The target is a bacterial cell division protein.

Target sequence: MTTITIETVIDAPPELCFELALDVDAHAESAAFSGERVVEPGRLSGVLQLGDLLTFEGRHFGFRQRFTTRIIEVDRPRRFVDAMVRGTFKRLRHVHEFHPADTGTLMRDILELDGLLGFLLKRHMQWFIQTKQQHLKDIIERRAVRSG

Starting antibody Fv, numbered sequentially along each chain: VH: QVQLTESGPGLVAPSQSLSITCTVSGFSLTDSTMHWVRQPPGKGLEWLVVIFKDGDAFYNSALKSRLSISKDNSKSQVFLKMNSLQTDDTAMYYCARRLTMEYWGQGTTLTVSS VL: DIELTQSPATLSVTPGDSVSLSCRASQSVRILFHWYQQKSHESPRLLIKYANRLQSGIPSRFSGSGSGTDFTLSINSVETEDFGMYFCQQSHFVPLTFGGGTKLEIK

Predicted starting complex, target first:
Amino acid sequence: MTTITIETVIDAPPELCFELALDVDAHAESAAFSGERVVEPGRLSGVLQLGDLLTFEGRHFGFRQRFTTRIIEVDRPRRFVDAMVRGTFKRLRHVHEFHPADTGTLMRDILELDGLLGFLLKRHMQWFIQTKQQHLKDIIERRAVRSG
Amino acid sequence: QVQLTESGPGLVAPSQSLSITCTVSGFSLTDSTMHWVRQPPGKGLEWLVVIFKDGDAFYNSALKSRLSISKDNSKSQVFLKMNSLQTDDTAMYYCARRLTMEYWGQGTTLTVSS
Amino acid sequence: DIELTQSPATLSVTPGDSVSLSCRASQSVRILFHWYQQKSHESPRLLIKYANRLQSGIPSRFSGSGSGTDFTLSINSVETEDFGMYFCQQSHFVPLTFGGGTKLEIK
Repeated sequence: MTTITIETVIDAPPELCFELALDVDAHAESAAFSGERVVEPGRLSGVLQLGDLLTFEGRHFGFRQRFTTRIIEVDRPRRFVDAMVRGTFKRLRHVHEFHPADTGTLMRDILELDGLLGFLLKRHMQWFIQTKQQHLKDIIERRAVRSG
Repeated sequence: QVQLTESGPGLVAPSQSLSITCTVSGFSLTDSTMHWVRQPPGKGLEWLVVIFKDGDAFYNSALKSRLSISKDNSKSQVFLKMNSLQTDDTAMYYCARRLTMEYWGQGTTLTVSS
Repeated sequence: DIELTQSPATLSVTPGDSVSLSCRASQSVRILFHWYQQKSHESPRLLIKYANRLQSGIPSRFSGSGSGTDFTLSINSVETEDFGMYFCQQSHFVPLTFGGGTKLEIK
């Protein structure tokens, strides 16, 4: 079992952070730096609900790869979980937590993977998730001023 | 310790342009959102503009044609430029930090008078 | 633009009284709504953020409630330092807007 944990402080209330973390368009924008895009199967737009699929296609280590996840738990606005149903890893479980904090929200992302990752792959995944969540933070903080 | 200090020319004539400066300490402008808010004498608060950590900005549409905001991260300064000043621009001008405006400067008075 | 209507405009009370200040938004601002205090010759001071979250350093006699369009700031047992102006503010829509204020004054 390999675990990767990323924490992000966001200047917005947990309810907004939670909503946008499930928004397909916000996901697509947060991952645009890597060339990743949302494709079939699953939702192409809107807000993910329990049981929904989301598929990303992107380039990792020079190869195009496709990952499909399913929302398997939702506890609004504190927590949701998605799990890989098709992709490179046998099991990947991603826990999204939203804790009230002095400035707004502490968003915690916990990735749990089967087996041991090689050092380079683990480092790449940590960088990718950290970068994506920094972009999502920027999206959320702008939306806290301009939603409507 | 977070501090914000506004400075400006104080008195200007109508139709002139000016720049008001907010100098900050205790945090980095690369990590924080900043606002400008004004208060005419004896009146309420009017939001002017927000600048995000990446330099993008949203303006009060009523004033957008006359306002611009910029910042110098290395000098820890935020600048508000106002054009085509009128006497009803007379107010106390504040800068404030974060989306919820939890830190405010002491303000600087701008008087527009001939 | 979102109008915030504060009532009453002035509230005269004796120290020790408990009071409620009202703010109504012209359309829903969800919980992206904040309360500020401004004493004479001072800058505004954030009291409550996101409708009901007490800002660090603010006395617990202050509390906020509401969501959508109707919001209330409550002060239990007003103290002499509480007299001054109170402003509500929404951050859901650009432009950000403030209410016209409620003056809390000694009776």

All structures and binding changes here are a computational model's predictions, not measurements.

## Heavy-chain Phe58Leu

True or false: heavy-chain Phe58Leu changes binding very little compared with the starting design? False; predicted binding deteriorates.

In CDR-H2, the phenylalanine lies against target Arg142, Val145 and Arg146, while leucine reaches only Arg146. New contacts appear elsewhere, with target Asp11 and Glu15, but apparently cannot replace the ring's broad surface. The starting design remains the parent, the best design so far and the base for the next mutant.

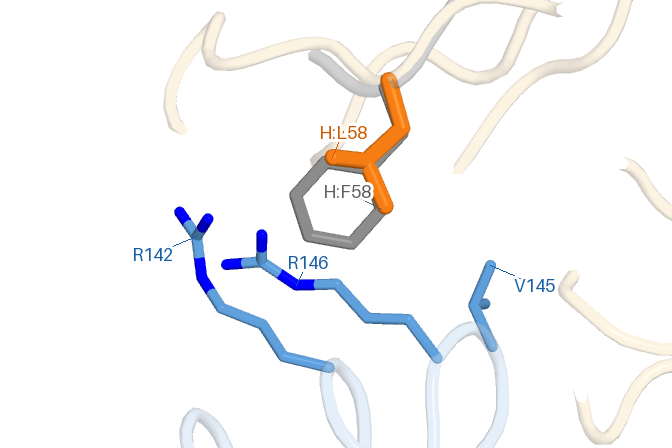
Heavy-chain Phe58Leu beside target Arg142, Val145 and Arg146, with the old side chain gray, the new one orange and the target's residues blue. Here and below, any dashes link polar atoms that lie close in one sampled model; a bond that most other predictions lack is treated as absent in the text.

## Heavy-chain Glu102Ala

True or false: with heavy-chain Glu102Ala, the antibody no longer binds as well as the parent? False; it is predicted to bind better.

Neither side chain makes a lasting contact with the target from this CDR-H3 position. The swap removes a negative charge, but the contacts do not explain the gain. This mutant becomes the parent.

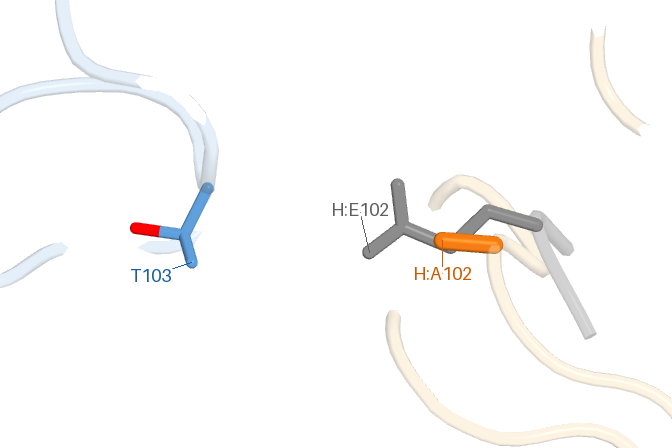
Heavy-chain Glu102Ala, shown with target Thr103.

## Heavy-chain Leu99Lys and light-chain Lys49His

Is there any binding benefit from heavy-chain Leu99Lys with light-chain Lys49His? None. The pair is a large predicted liability and is dropped.

In the parent, heavy-chain Leu99 in CDR-H3 hydrogen-bonds through its backbone to target Asp11 and rests against Asp11 and Val145. Light-chain Lys49, in the framework, hydrogen-bonds to the backbone of target Asp102. The mutant cannot be placed reliably, so its contacts are unknown. A charge beside a nonpolar valine may be costly, but either swap could be responsible.

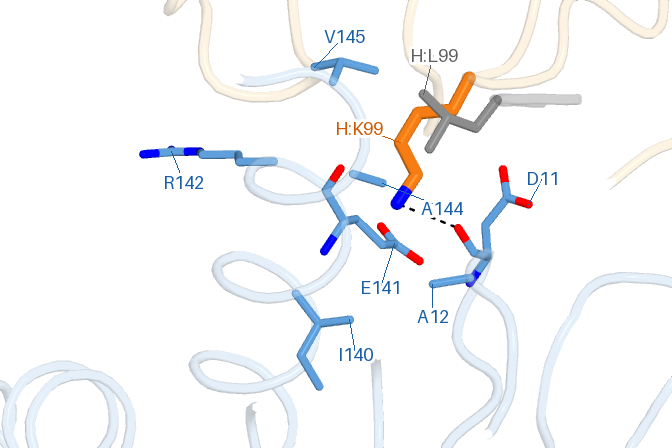
Heavy-chain Leu99Lys among target residues including Asp11, Glu141 and Val145.

## Heavy-chain Thr33Ile

How does heavy-chain Thr33Ile compare with the parent? It probably outperforms it, according to the model.

Threonine at this CDR-H1 position has no consistent target contact, whereas isoleucine settles against Glu141 on a target helix. The larger, nonpolar side chain plausibly fills a gap beside the glutamate's carbon stem. Light-chain Leu96 loses its contact with target Val145, but the swap is carried forward.

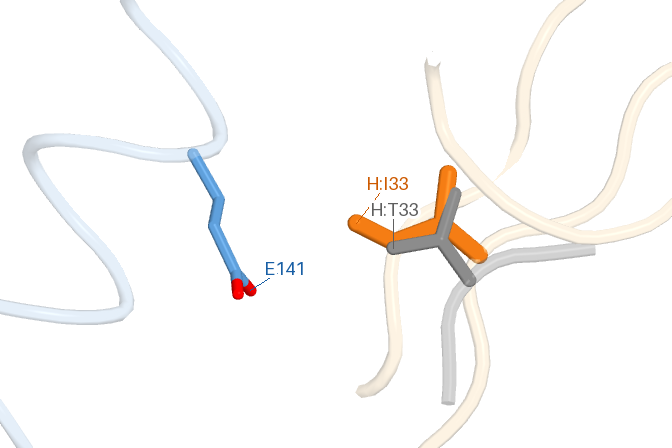
Heavy-chain Thr33Ile next to target Glu141.

## Heavy-chain Leu99Phe

Does the heavy-chain Leu99Phe mutant bind less well than the parent? Yes, far less well in the prediction.

Besides making its backbone hydrogen bond, the parent's leucine nestles among target Asp11, Glu141 and Val145. With phenylalanine, no trustworthy bound arrangement emerges. Both residues are hydrophobic, which suggests that shape matters and a rigid ring may not fit. Leucine stays.

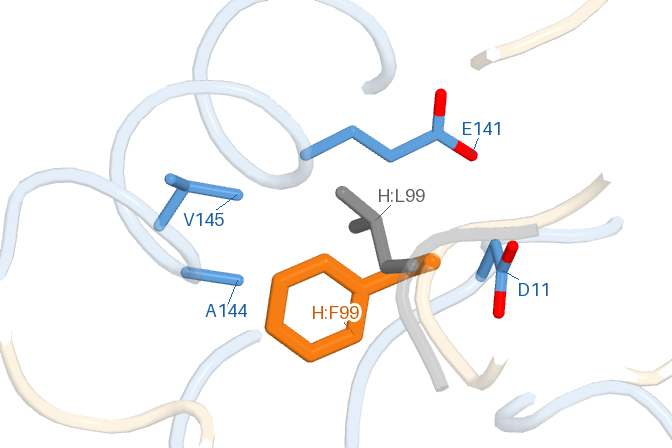
Heavy-chain Leu99Phe with target Asp11, Glu141, Ala144 and Val145.

## Light-chain Leu32Val

True or false: light-chain Leu32Val makes little difference to binding? False; computed binding deteriorates sharply.

This CDR-L1 leucine leans on target Pro13, a nonpolar pairing. The mutant's position on the target is too uncertain to assign contacts, but valine is shorter and branches closer to the backbone, so it may fail to reach the proline. The parent is unchanged.

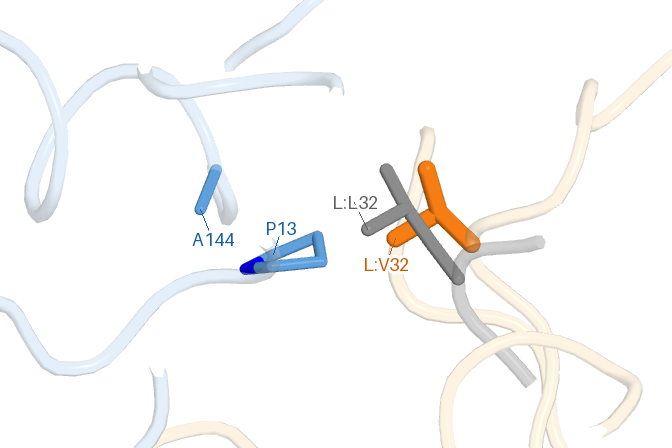
Light-chain Leu32Val near target Pro13 and Ala144.

## Four swaps in CDR-H2, CDR-L1 and CDR-L2

True or false: with heavy-chain Val50Tyr and Phe58Asp plus light-chain Ile31Asn and Ser56Lys, binding falls below the parent's? True, the mutant is expected to bind less well.

Heavy-chain Tyr50 makes fuller contact with target Val145, as does light-chain Lys56 with target Asp102. Heavy-chain Asp58 forms a salt bridge to target Arg146, giving up the ring's contacts with Arg142, Val145 and Ser147. Light-chain Asn31 leaves target Pro13 and only grazes Glu15.

Other salt bridges appear, while heavy-chain Ile33 and Leu99 both lose target Glu141. Trading nonpolar packing for charge pairs seems a poor bargain here, though no single swap can be blamed. None is kept.

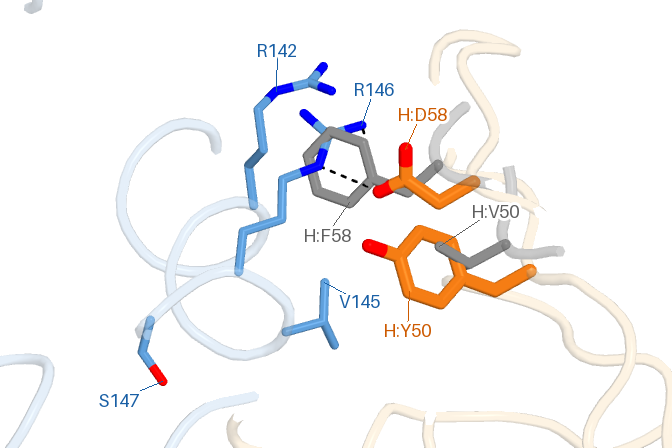
Heavy-chain Phe58Asp and Val50Tyr with target Arg142, Val145, Arg146 and Ser147.

## Four swaps in CDR-H2 and CDR-L1

What is the binding outcome of heavy-chain Lys53Arg, Asp56Gly and Ala57Thr with light-chain Leu32Met? Improved binding, the model predicts.

Heavy-chain Arg53 keeps the salt bridge to target Asp138, adds a hydrogen bond to Gln134 and lies against Lys137 despite their like charges. Light-chain Met32 retains target Pro13 and also reaches Ala144. Heavy-chain Gly56 gives up a salt bridge to target Arg142, and heavy-chain position 57 still has no regular contact.

Arginine's extra hydrogen-bond donors and methionine's flexible reach may outweigh the lost bridge, but their effects cannot be separated. All four swaps enter the parent.

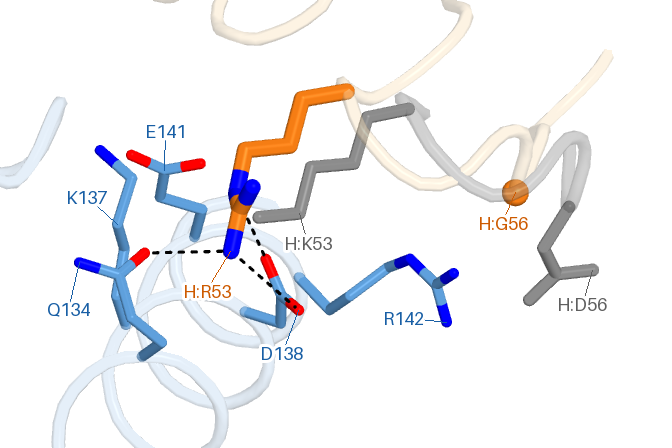
Heavy-chain Lys53Arg and Asp56Gly beside target Gln134, Lys137, Asp138, Glu141 and Arg142.

## Heavy-chain Asp54Arg and Arg98Asn

Do heavy-chain Asp54Arg and Arg98Asn bring any benefit? No, together they are a serious liability for predicted binding.

Heavy-chain position 54 switches its salt bridge from target Arg142 to Asp138, relieving a close pairing of negative charges. In CDR-H3, however, heavy-chain Arg98 has a network to lose: packing with target Asp11 and Thr103, a hydrogen bond to Thr103 and a salt bridge to Asp102. The short, neutral asparagine merely brushes Asp11.

Light-chain Arg30 also loses its bridge to target Glu19. These losses plausibly explain the drop, and both swaps are discarded.

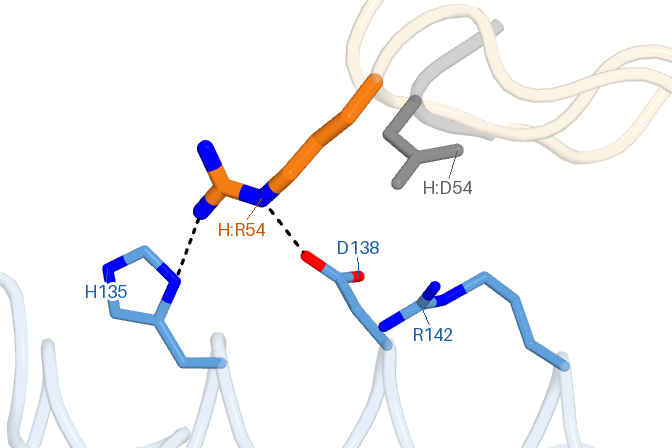
Heavy-chain Asp54Arg with target His135, Asp138 and Arg142.

## Light-chain Tyr50Ile

How does light-chain Tyr50Ile measure up against the parent? It is predicted to underperform by a wide margin.

The CDR-L2 tyrosine covers target Ala12 and Pro13. Isoleucine holds only Pro13, and light-chain Ile31 loses its own contact with that proline. A flat ring seems to suit this loop and may support the neighboring packing, so tyrosine remains.

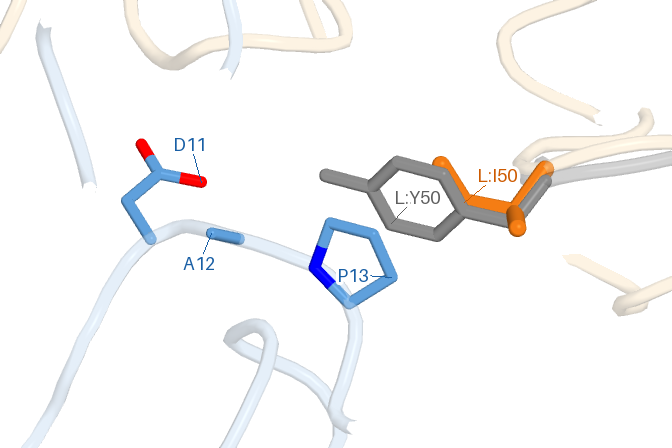
Light-chain Tyr50Ile alongside target Asp11, Ala12 and Pro13.

## Heavy-chain Thr30Ser and Thr100Ser

Does the mutant with heavy-chain Thr30Ser and Thr100Ser bind less well than the parent? No, its modelled binding is better.

Each swap removes a methyl group, one in CDR-H1 and one in CDR-H3, and neither position steadily touches the target before or after. Elsewhere, light-chain Arg53 exchanges a hydrogen bond to the backbone of target Ala101 for contact with Pro14 and a salt bridge to Glu15. The benefit may therefore be indirect. Both serines carry forward.

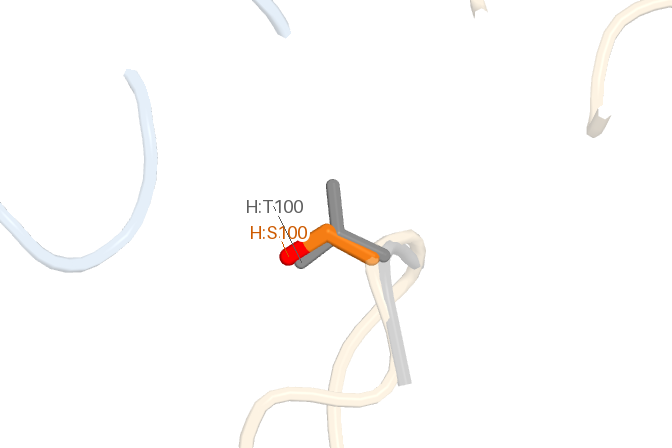
Heavy-chain Thr100Ser, with no target residue close enough to be drawn.

## Light-chain Lys49His and Ser91Met

What happens to binding with light-chain Lys49His and Ser91Met? It is predicted to be impaired.

Light-chain Lys49 holds target Asp102 by a salt bridge and a hydrogen bond to its backbone. Histidine, shorter and mostly neutral, makes neither and sits against target Thr103. In CDR-L3, light-chain Met91 firms up a glancing contact with target Val145, while other shifts include a lost bridge between heavy-chain Asp31 and target Lys137. The missing polar bonds may outweigh the added packing, and the parent stands.

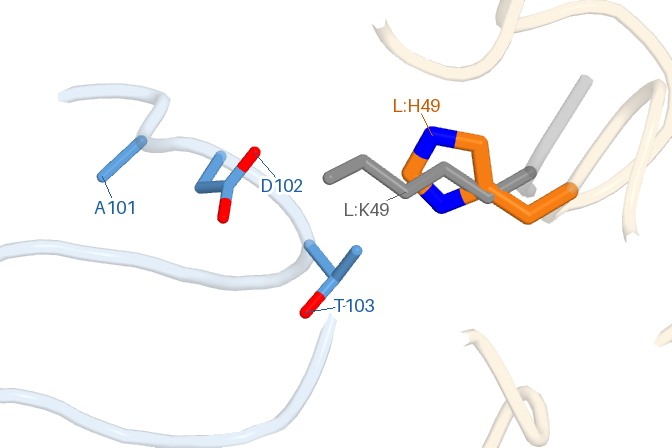
Light-chain Lys49His near target Ala101, Asp102 and Thr103.

## Heavy-chain Arg53Tyr and light-chain Ile31Lys

True or false: heavy-chain Arg53Tyr with light-chain Ile31Lys leaves binding much as it is? False; predicted binding falls steeply.

The model finds no dependable placement for this mutant. Tyrosine cannot reproduce the arginine's salt bridge to target Asp138, and lysine puts a charge where isoleucine meets target Pro13 and Glu15. Either could hurt, and neither is kept.

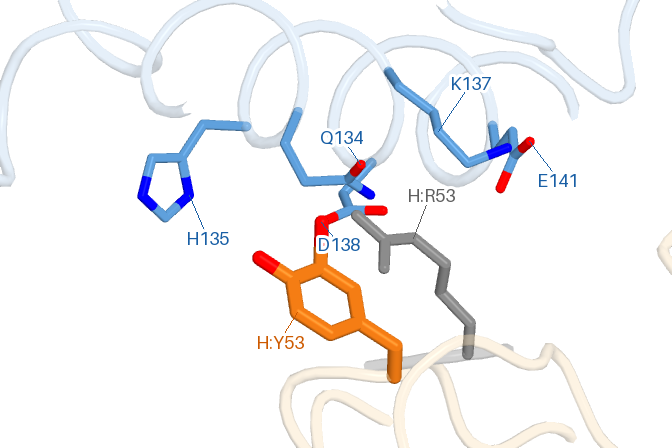
Heavy-chain Arg53Tyr with target residues including Gln134, Lys137 and Asp138.

## Light-chain Arg53Phe and His92Glu

True or false: with light-chain Arg53Phe and His92Glu, the antibody no longer matches the parent? True, its computed binding is weaker.

In CDR-L3, light-chain Glu92 preserves the backbone hydrogen bond and packing with target Arg146 and adds a salt bridge to it. In CDR-L2, light-chain Phe53 keeps target Pro100 but loses Pro14 and the bridge to Glu15. Light-chain Arg30 also ends up near the like-charged target Arg146. The new bridge apparently does not cover these costs, so the pair is dropped.

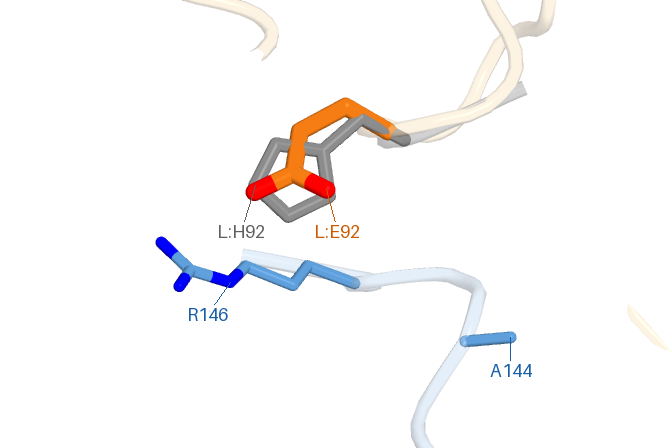
Light-chain His92Glu beside target Ala144 and Arg146.

## Four swaps in CDR-H3 and the light-chain loops

Is anything gained from heavy-chain Arg98Lys with light-chain Arg30Ala, Tyr50Gly and Phe93Leu? No, the set is a major predicted liability.

The modelled complex is too uncertain to read. Lysine has fewer ways to hydrogen-bond with target Asp102 and Thr103, alanine cannot bridge to Glu19, glycine leaves no ring for Ala12 and Pro13, and leucine removes the aromatic face beside Arg146. Any of these could contribute, and the parent is retained.

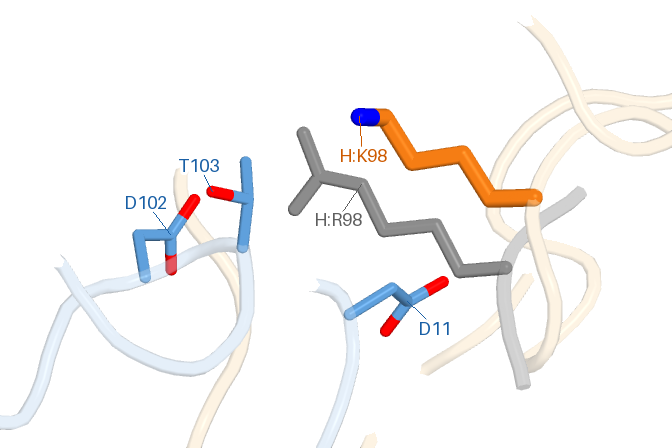
Heavy-chain Arg98Lys with target Asp11, Asp102 and Thr103.

## The resulting design

The best design combines heavy-chain Thr30Ser, Thr33Ile, Lys53Arg, Asp56Gly, Ala57Thr, Thr100Ser and Glu102Ala with light-chain Leu32Met. It is predicted to bind far better than the start, with a confidently modelled interface.

Final sequence: VH: QVQLTESGPGLVAPSQSLSITCTVSGFSLSDSIMHWVRQPPGKGLEWLVVIFRDGGTFYNSALKSRLSISKDNSKSQVFLKMNSLQTDDTAMYYCARRLSMAYWGQGTTLTVSS VL: DIELTQSPATLSVTPGDSVSLSCRASQSVRIMFHWYQQKSHESPRLLIKYANRLQSGIPSRFSGSGSGTDFTLSINSVETEDFGMYFCQQSHFVPLTFGGGTKLEIK

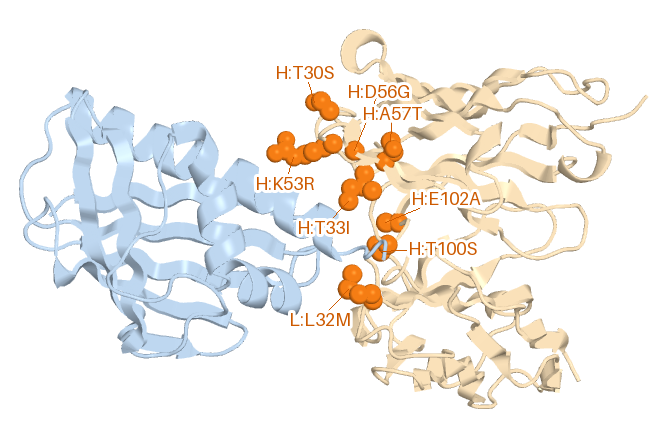
The whole final complex, with the target pale blue, the binder pale orange and side chains that differ from the start as orange spheres.

## What this target wants

The predictions favor well-fitted, largely nonpolar side chains around target Pro13 and the stretch from Glu141 to Val145. Single swaps support isoleucine at heavy-chain 33, leucine at heavy-chain 99, and aromatic rings at heavy-chain 58 and light-chain 50. Light-chain 32 appears to need the reach of leucine or methionine.

Combined swaps suggest, less firmly, keeping long positive side chains opposite the target's acids: heavy-chain Arg53 for Asp138, heavy-chain Arg98 and light-chain Lys49 for Asp102, and light-chain Arg53 and Arg30 for Glu15 and Glu19, respectively. Smaller residues away from direct contact, at heavy-chain 102 and jointly at 30 and 100, are also favored.

The predictions argue against shrinking the side chains around target Pro13, putting a ring or possibly a charge at heavy-chain 99, and giving up established packing to gain a salt bridge.